An antibody Fv against an AlpA family transcriptional regulator

The target was an AlpA family transcriptional regulator from Xanthomonadales, possibly a single domain of the full protein. The site was mostly helical, with short adjoining loops, and combined hydrophobic side chains with small residues and charged groups.

The target sequence was: MQQIEPTNTPLANKVPQACARLGIGRTALYELLKAGALRSIKVGTRTLIPESELLKFIDQRMQARE

The starting Fv was: VH: QVQLQESGPGLVKPSETLSLTCTVSGGSISNAVYYWGWIRQPPGKGLEWIGSIYHSGNTLYNPSLKSRVTISVDTSKNQFSLKMNSMTAADTAVYYCARIDLFLERRGGLQLLLFFDYWGQGTLVTVSS VL: QSALTQPPSVSGAPGQRVAISCTGSSANIGEYDSVHWYQQLPRTAPKLLIYGASNRASGVPDRFSGSQSGTSASLVITGLQPEDEADYFCQSYDSSLSARVFGTGTKVTVL

The predicted pose of the binder on its target:
Amino acid sequence: MQQIEPTNTPLANKVPQACARLGIGRTALYELLKAGALRSIKVGTRTLIPESELLKFIDQRMQARE
Amino acid sequence: QVQLQESGPGLVKPSETLSLTCTVSGGSISNAVYYWGWIRQPPGKGLEWIGSIYHSGNTLYNPSLKSRVTISVDTSKNQFSLKMNSMTAADTAVYYCARIDLFLERRGGLQLLLFFDYWGQGTLVTVSS
Amino acid sequence: QSALTQPPSVSGAPGQRVAISCTGSSANIGEYDSVHWYQQLPRTAPKLLIYGASNRASGVPDRFSGSQSGTSASLVITGLQPEDEADYFCQSYDSSLSARVFGTGTKVTVL
């Protein structure tokens, strides 16, 4: 126990992690990214979904829609 | 209640461009949880997804049609449109616009579902010389 | 060579049970993708019937039920009614085609 992890540090999700959290396949995730419904960043050659963007996406869809 | 209505010409000559508009009422095309899509159905046959658009203007196309399809959105008019170039007799079909729900199912864990929850009445487009 | 295959037709008498299969592949009906079902009454637009394999859309009677297993799905109509005479389409996303795909369609005839 040398270090306490920051309690509020946002993380970026790798594509497989974002797919698992949303319950969708990889190609469907890339459709969301291409459409801009879910936003990503590039770090080198990797595509990452910022935790804040994933939570925003989820929150928007959990609100009342009727 | 959201409603979608297709409009445009019912007759198109071979090699010309089809242009259709879908007018959305009872809801906003800018709502972040929806895509807006075009589907077609040749008479007596099945359904084919043409493509979809997000309110940002970003598009998703069926790769089999992508080379001749353009979908656009006008959020100020609450409308989205379809252009399809180089029409042939094989393109004769009823053309539908539809709303696609980006629905987050929570039962049994999170799962994102994408389905066509509201459809326009359809417009027949005949390609004939 | 449709990505989702359905029987062309099924029939039953009023009150009977009919089942409609939707046969896909690992590229479409799979662990992360769900099947949706649409009803198309004669000369009308399709209408959402079942989403997420088994959830009935608003206003759909409970005699309609759906299920999904492996790379296949099924729509069951119990207590068949004359107004159920329609075409039924399954729908999924296909990763190999990078497209939303509909099944070949099934005409339900009420005898």
């Amino acid at each position: 126990m040398q270090q306490i992890e920051p309690t509020n540090t946002p993380l970026a999700n790798k594509v497989p992690q974002a797919c698992a959290r949303l319950g969708i396949g990889r190609t469907a995730l890339y459709e969301l990214l291409k459409a801009g419904a879910l936003r990503s960043i590039k770090v080198g050659t990797r595509t990452l979904i910022p935790e804040s963007e994933l939570l925003k996406f989820i929150d928007q869809r959990m609100q009342a829609r009727e | 209640q959201v409603q979608l209505q297709e409009s445009g010409p019912g007759l198109v000559k071979p090699s010309e461009t089809l242009s259709l508009t879908c007018t959305v009422s009872g809801g906003s095309i800018s709502n972040a949880v929806y895509y807006w899509g075009w589907i077609r159905q040749p008479p007596g046959k099945g359904l084919e997804w043409i493509g979809s658009i997000y309110h940002s203007g970003n598009t998703l196309y069926n790769p089999s049609l992508k080379s001749r399809v353009t979908i656009s959105v006008d959020t100020s008019k609450n409308q989205f449109s379809l252009k399809m170039n180089s029409m042939t007799a094989a393109d004769t079909a009823v053309y539908y616009c539809a709303r696609i729900d980006l629905f987050l199912e929570r039962r049994g864990g999170l799962q994102l579902l994408l389905f066509f929850d509201y459809w326009g009445q359809g417009t027949l487009v005949t390609v004939s010389s | 060579q449709s990505a989702l295959t359905q029987p062309p037709s099924v029939s039953g008498a009023p009150g009977q049970r009919v089942a409609i299969s939707c046969t896909g592949s690992s590229a479409n009906i799979g662990e992360y993708d769900s099947v949706h079902w649409y009803q198309q009454l004669p000369r009308t637009a399709p209408k959402l019937l079942i989403y997420g394999a088994s959830n009935r859309a608003s206003g759909v009677p409970d005699r309609f039920s759906g299920s999904q297993s492996g790379t296949s799905a099924s729509l069951v109509i119990t207590g068949l009614q004359p107004e159920d005479e329609a075409d039924y389409f399954c729908q999924s996303y296909d990763s190999s085609l990078s497209a939303r795909v509909f099944g070949t369609g099934t005409k339900v005839t009420v005898l």

Residues of the binder's heavy and light chains carry the prefixes H: and L:, and those without a prefix belong to the target. Numbering runs sequentially along each chain and follows no antibody scheme. All structures and effects on binding were computed, and none was measured. Each step was made on the best design so far, called the reference, and compared with it.

The first step put asparagine in place of L:Asp33, a CDR-L1 residue with no steady target contact. The modelled interface improved, and the mutation was kept. The asparagine made no steady contact either, but H:Leu110 now packed against Ile58 and L:Tyr93 against Ala28, while L:Tyr32 lost Gly25. Removing a negative charge may have let nearby loops settle differently, although no direct contact explained the gain.

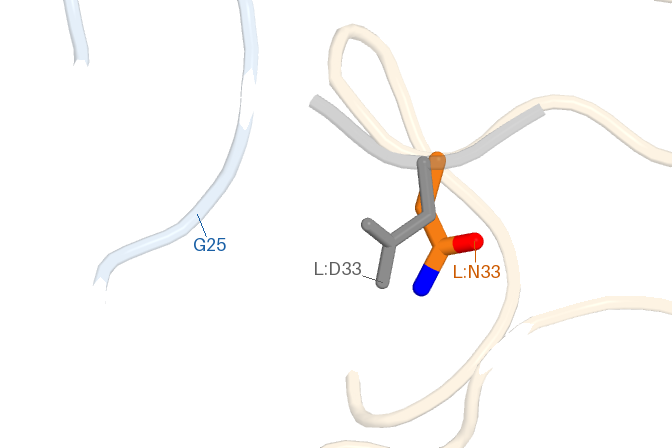
Asparagine in place of L:Asp33 near Gly25, with the old side chain gray, the new one orange and the target's residues blue. In every panel, a dashed line is a polar contact in that particular model; only those that persist from model to model count as bonds in the text.

Step two altered CDR-H2, with arginine in place of H:Tyr54, histidine in place of H:Asn58 and asparagine in place of H:Leu60. The tyrosine had covered Ala35, Gly36 and Ala37, H:Asn58 had touched Ala35 and hydrogen-bonded to its backbone, and the leucine had rested against Glu31, Lys34 and Ala35. The modelled interface deteriorated sharply. No reliable pose emerged, and the reference stood. More polar side chains may have suited this alanine-rich patch poorly, but no single mutation could be blamed.

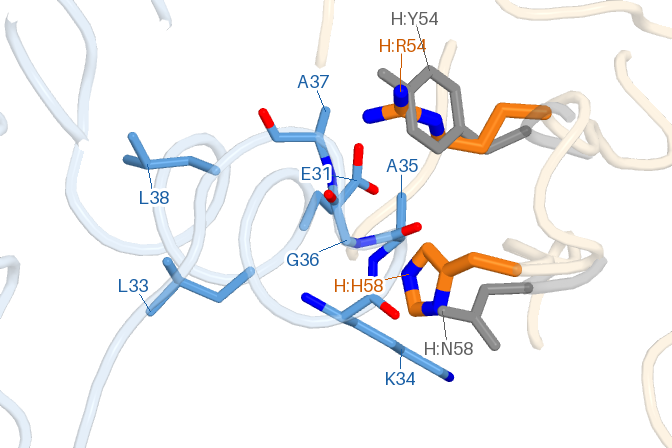
Arginine in place of H:Tyr54 and histidine in place of H:Asn58, overlaid on the reference pose beside Glu31 and Leu33 to Leu38.

Step three combined proline in place of H:Asn58, serine in place of H:Leu104 in CDR-H3 and lysine in place of L:Ser98 in CDR-L3. The asparagine had bonded to the Ala35 backbone, the leucine had packed against Ile58 and Arg61, and L:Ser98 had grazed Thr27 and Glu31. A large deterioration of the modelled interface followed, and the variant, which could not be placed with confidence, was dropped. Proline cannot donate a hydrogen bond, serine offers little hydrophobic surface and lysine adds charge, so any of them might have contributed.

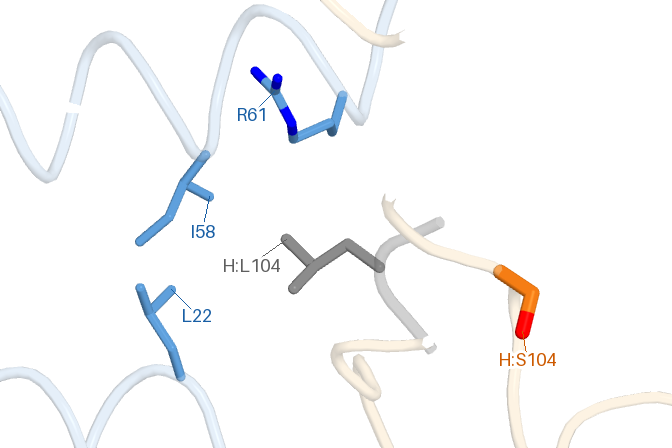
Serine in place of H:Leu104, overlaid on the reference pose with Leu22, Ile58 and Arg61.

In step four, methionine stood in place of H:Leu114, a CDR-H3 residue that had not consistently reached the target. This improved the modelled interface, and the variant became the reference. The methionine packed against Leu32, which H:Leu112 also touched. Its longer, unbranched side chain probably reached hydrophobic surface that leucine could not.

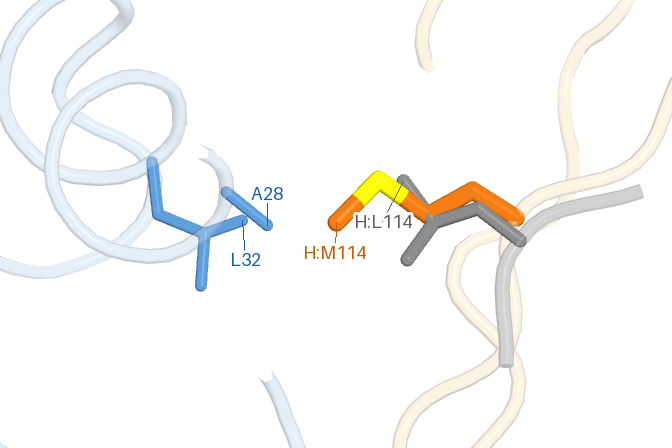
Methionine in place of H:Leu114, with Ala28 and Leu32.

Step five introduced tryptophan in place of H:Tyr54, whose ring lay over Ala35, Gly36 and Ala37. The modelled interface deteriorated, so tyrosine stayed. Tryptophan covered the same residues, but H:Ser56 lost its hydrogen bond to the Ala35 backbone. The larger ring seemed to disturb its neighbour without finding new partners.

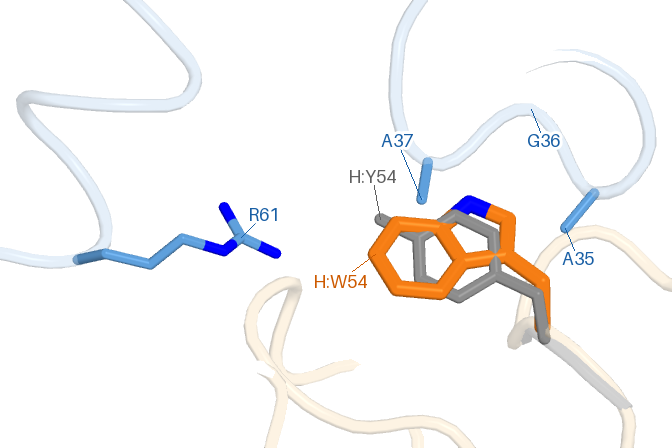
Tryptophan in place of H:Tyr54, with Ala35, Gly36, Ala37 and Arg61.

Valine in place of H:Leu60, in step six, shortened a side chain that touched Glu31, Lys34 and Ala35. The modelled interface held about level, and the mutation was not adopted. Valine reached only Glu31, while elsewhere H:Leu104 gained Met62 and H:Gln111 lost Gly23. The leucine's contacts with Lys34 and Ala35 were apparently minor, or their loss was offset.

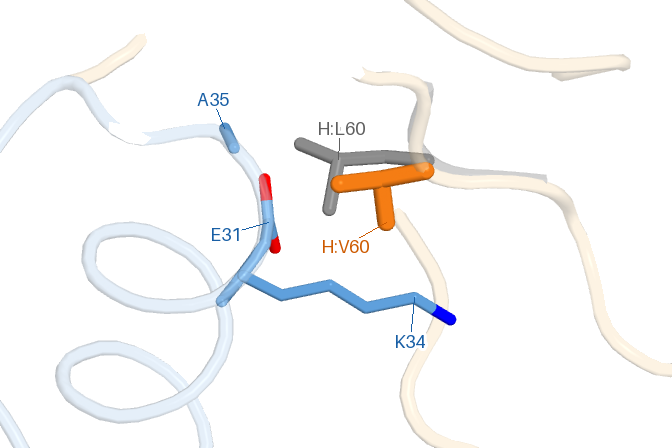
Valine in place of H:Leu60, with Glu31, Lys34 and Ala35.

Step seven put phenylalanine in place of H:Leu112. This CDR-H3 leucine sat among Ile24, Leu32 and Phe57, and its backbone hydrogen-bonded to that of Leu22. The modelled interface deteriorated severely, leaving no dependable pose, and leucine was retained. Since both residues are hydrophobic, shape was the likely cause: a broad, rigid ring may not have fitted without displacing the loop and its backbone bond.

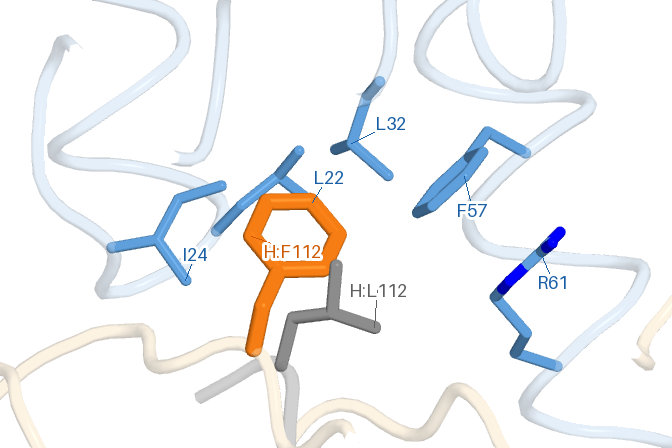
Phenylalanine in place of H:Leu112, overlaid on the reference pose with Leu22, Ile24, Leu32 and Phe57.

The eighth step placed tyrosine in place of H:Asn58, which packed against Ala35 and bonded to its backbone. There was little net change in the modelled interface, and the reference remained. Tyrosine gave up the bond but lay against Lys34 and Ala35. H:Tyr35 gained packing and a hydrogen bond with Glu31, and H:Leu104 reached Leu22, whereas H:Tyr54 lost Gly36 and H:Leu60 lost Lys34 and Ala35. These exchanges appeared to cancel, suggesting that the asparagine's bond was replaceable.

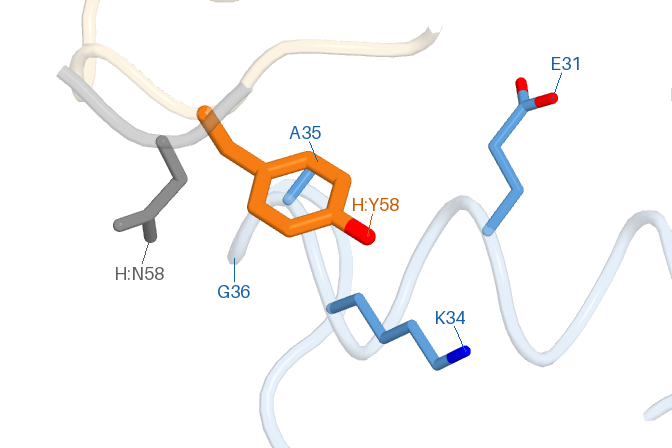
Tyrosine in place of H:Asn58, with Glu31, Lys34, Ala35 and Gly36.

Step nine brought arginine in place of L:Ser95, a CDR-L3 residue that only brushed Thr27. The modelled interface deteriorated greatly, and the variant was discarded without a trustworthy pose. So faint a contact did not explain the loss. Arginine's bulk or positive charge may have been unwelcome at this edge of the site.

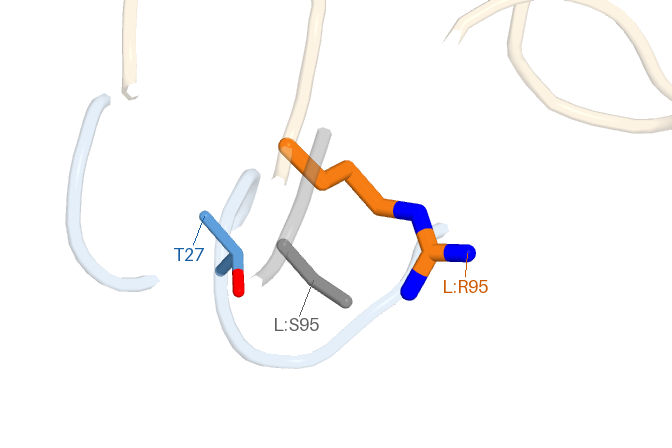
Arginine in place of L:Ser95, with Thr27.

Step ten joined histidine in place of H:Tyr54 with phenylalanine in place of both H:Leu102 and H:Leu104. The tyrosine had covered Ala35 to Ala37. In CDR-H3, H:Leu102 had met Arg61 through packing and a backbone hydrogen bond, and H:Leu104 had touched Ile58 and Arg61. Together the mutations caused a steep deterioration of the modelled interface and were rejected. The pose was uncertain. The new rings may have crowded the helix bearing Arg61, or histidine may have covered the alanines less well, but these effects could not be separated.

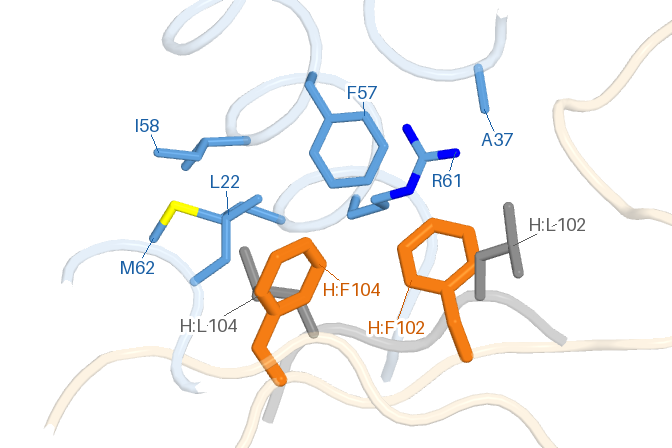
Phenylalanine in place of H:Leu102 and H:Leu104, overlaid on the reference pose with Phe57, Ile58, Arg61 and Met62.

Step eleven put asparagine in place of L:Arg100, the CDR-L3 residue that formed a salt bridge with Glu31. The modelled interface deteriorated drastically, and arginine was kept. No convincing arrangement of the complex was found. Asparagine is short and neutral, so the result suggested that the charge pair helped to hold the Fv in position.

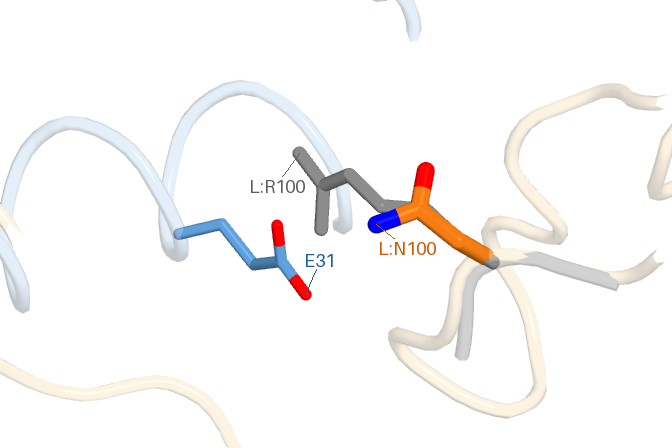
Asparagine in place of L:Arg100, overlaid on the reference pose with Glu31.

Step twelve comprised asparagine in place of H:Val33 in CDR-H1, asparagine in place of H:Ser56 in CDR-H2 and arginine in place of H:Gln111 in CDR-H3. The valine had touched Gln60, Arg61 and Ala64, the serine had bonded to the Ala35 backbone, and the glutamine had rested on Gly23. The modelled interface improved, and all three passed into the reference. H:Asn56 preserved the bond, while H:Asn33 merely skimmed Gln60 and Arg61, as H:Arg111 did Leu22 and Gly23. Elsewhere H:Tyr35 gained Ala37 and H:Leu104 gained Met62. The benefit may therefore have been indirect, and it could not be assigned to one mutation.

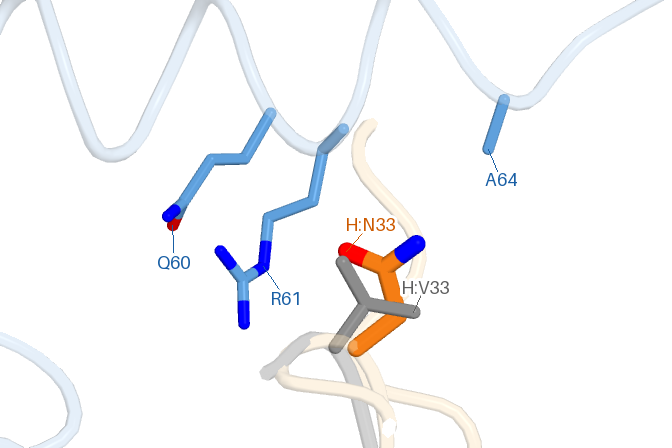
Asparagine in place of H:Val33, with Gln60, Arg61 and Ala64.

Aspartate in place of L:Ser95, still in light contact with Thr27, made up step thirteen. The modelled interface was essentially no better or worse, and serine stayed. The aspartate formed a backbone hydrogen bond with Thr27, L:Tyr32 regained Gly25, and H:Tyr35 lost Ala37. Set beside step nine, this suggested that the position tolerated a short acidic residue much better than a long basic one, without distinguishing size from charge.

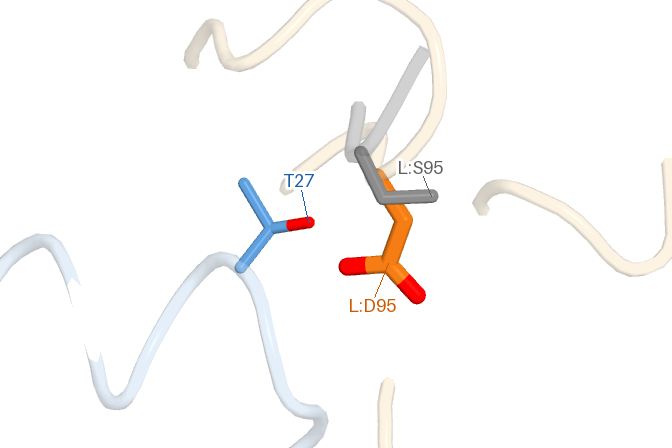
Aspartate in place of L:Ser95, with Thr27.

Step fourteen put isoleucine in place of H:Leu104, which by then packed against Ile58, Arg61 and Met62. The modelled interface came out about even, leaving the reference as it was. Isoleucine kept those partners and added Phe57. H:Asn33 gained a bond to the Gln60 backbone and L:Tyr32 reached Gly25, but H:Leu102 lost its backbone bond to Arg61. An aliphatic side chain of this size seemed sufficient, consistent with the poor showing of the combinations containing serine or phenylalanine here.

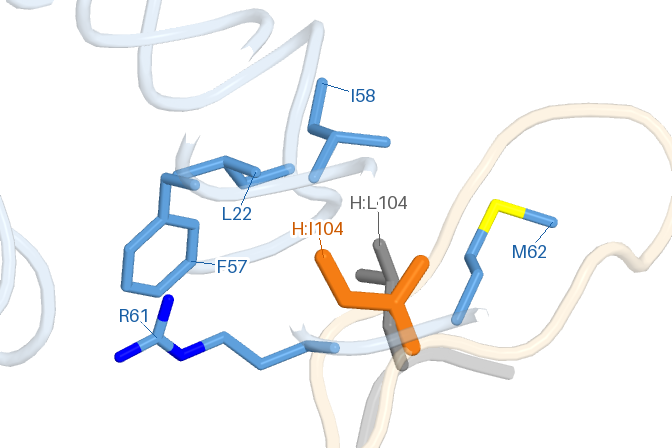
Isoleucine in place of H:Leu104, with Leu22, Phe57, Ile58, Arg61 and Met62.

Step fifteen had alanine in place of H:Thr59 in CDR-H2, isoleucine in place of H:Leu110 in CDR-H3 and aspartate in place of L:Ser98. The threonine had grazed Lys34 and the serine Thr27, while the leucine had packed against Ile58 and bonded backbone to backbone with Gly23. The modelled interface deteriorated, and none was carried forward. Alanine made no steady contact, aspartate still grazed Thr27, and isoleucine lost the bond, only brushing Arg21, Leu22, Gly23 and Ile58. H:Tyr35 also lost Ala37, and L:Tyr93 lost Ala28. Isoleucine's branching next to the backbone may have loosened CDR-H3, though its effect was not isolated.

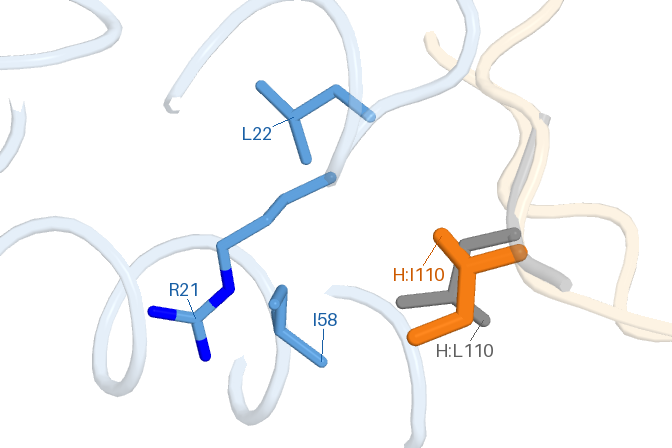
Isoleucine in place of H:Leu110, with Arg21, Leu22 and Ile58.

In step sixteen, histidine appeared in place of H:Phe103, a CDR-H3 residue in marginal contact with Arg65. The modelled interface neither improved nor deteriorated appreciably, and phenylalanine remained. Histidine had no persistent target contact, which suggested that the original ring had contributed little to the interface.

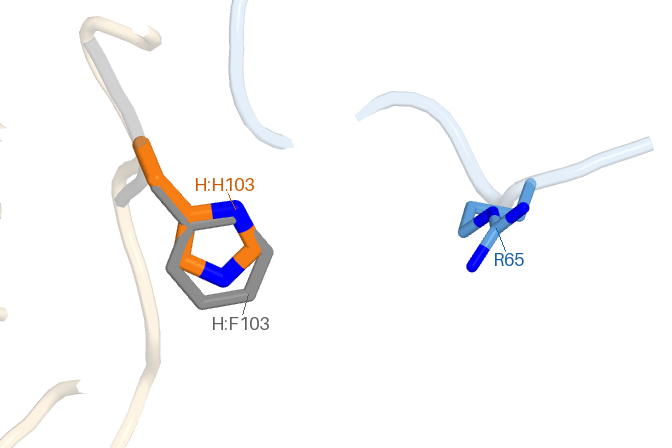
Histidine in place of H:Phe103, with Arg65.

Step seventeen put phenylalanine in place of L:Tyr32, the CDR-L1 residue lying against Gly23 and Ile24. The modelled interface fared much as before, and the reference stood. Phenylalanine retained these contacts and added Gly25, while H:Tyr35 lost Ala37. The ring probably supplied the useful packing, with little need for the hydroxyl.

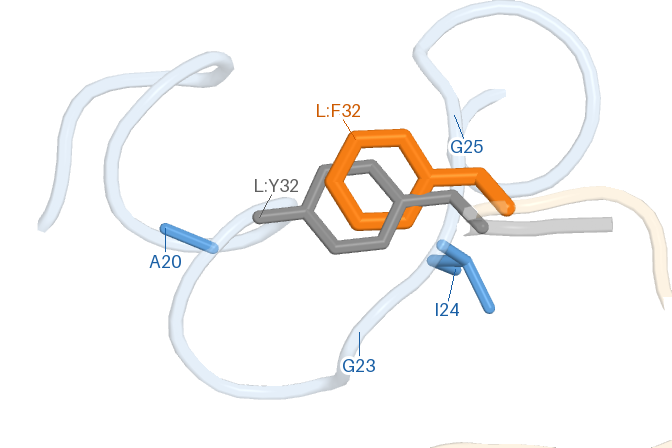
Phenylalanine in place of L:Tyr32, with Ala20, Gly23, Ile24 and Gly25.

Step eighteen combined glutamine in place of H:Leu110, tyrosine in place of H:Leu112 and serine in place of L:Arg100. The leucines had bonded to the backbones of Gly23 and Leu22 respectively, the first packing against Ile58 and the second against Ile24, Leu32 and Phe57. The arginine had paired with Glu31. The modelled interface deteriorated heavily, and the variant, lacking a credible pose, was set aside. An aromatic ring at H:112 and removal of the salt bridge had each been damaging alone, so both probably contributed, while the role of glutamine remained unknown.

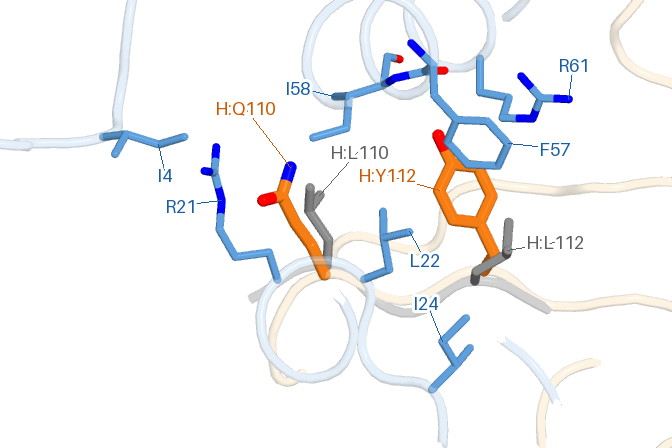
Tyrosine in place of H:Leu112 and glutamine in place of H:Leu110, overlaid on the reference pose with Leu22, Ile24, Phe57 and Ile58.

The best design overall was that of step twelve, carrying L:Asn33, H:Met114, H:Asn33, H:Asn56 and H:Arg111. Its modelled interface had improved greatly over the start and was predicted with confidence.

Its sequence was: VH: QVQLQESGPGLVKPSETLSLTCTVSGGSISNANYYWGWIRQPPGKGLEWIGSIYHNGNTLYNPSLKSRVTISVDTSKNQFSLKMNSMTAADTAVYYCARIDLFLERRGGLRLLMFFDYWGQGTLVTVSS VL: QSALTQPPSVSGAPGQRVAISCTGSSANIGEYNSVHWYQQLPRTAPKLLIYGASNRASGVPDRFSGSQSGTSASLVITGLQPEDEADYFCQSYDSSLSARVFGTGTKVTVL

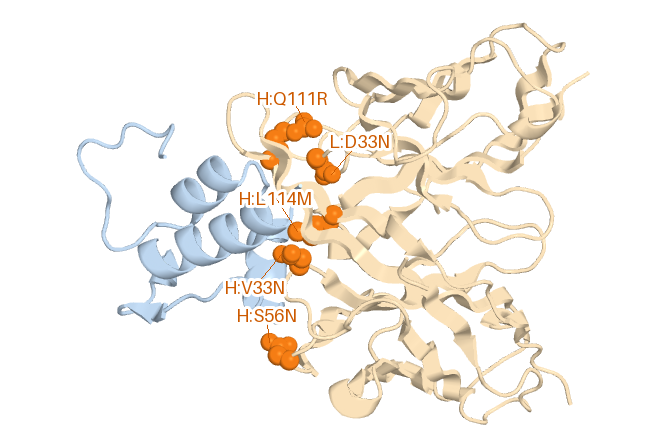
The whole final complex, with the target pale blue, the binder pale orange and the side chains that differ from the start as orange spheres.

The predictions favoured a binder that met the target's hydrophobic surface with aliphatic CDR-H3 side chains: leucine at H:112 against Ile24, Leu32 and Phe57, methionine at H:114 reaching Leu32, and leucine or isoleucine at H:104 against Ile58, Arg61 and Met62. Leucines at H:102, H:110 and H:112 also provided backbone hydrogen bonds. Around this core, they favoured arginine at L:100 opposite Glu31, tyrosine at H:54 over Ala35 to Ala37, a small hydrogen-bond donor at H:56, and neutral asparagine over aspartate at L:33. The salt bridge from H:Asp101 to Arg65 persisted but was never tested. H:58, H:60, H:103 and L:32 each tolerated a substitution without clear gain. The changes predicted to weaken binding were an aromatic ring at H:112, loss of the arginine at L:100, tryptophan at H:54 and arginine at L:95.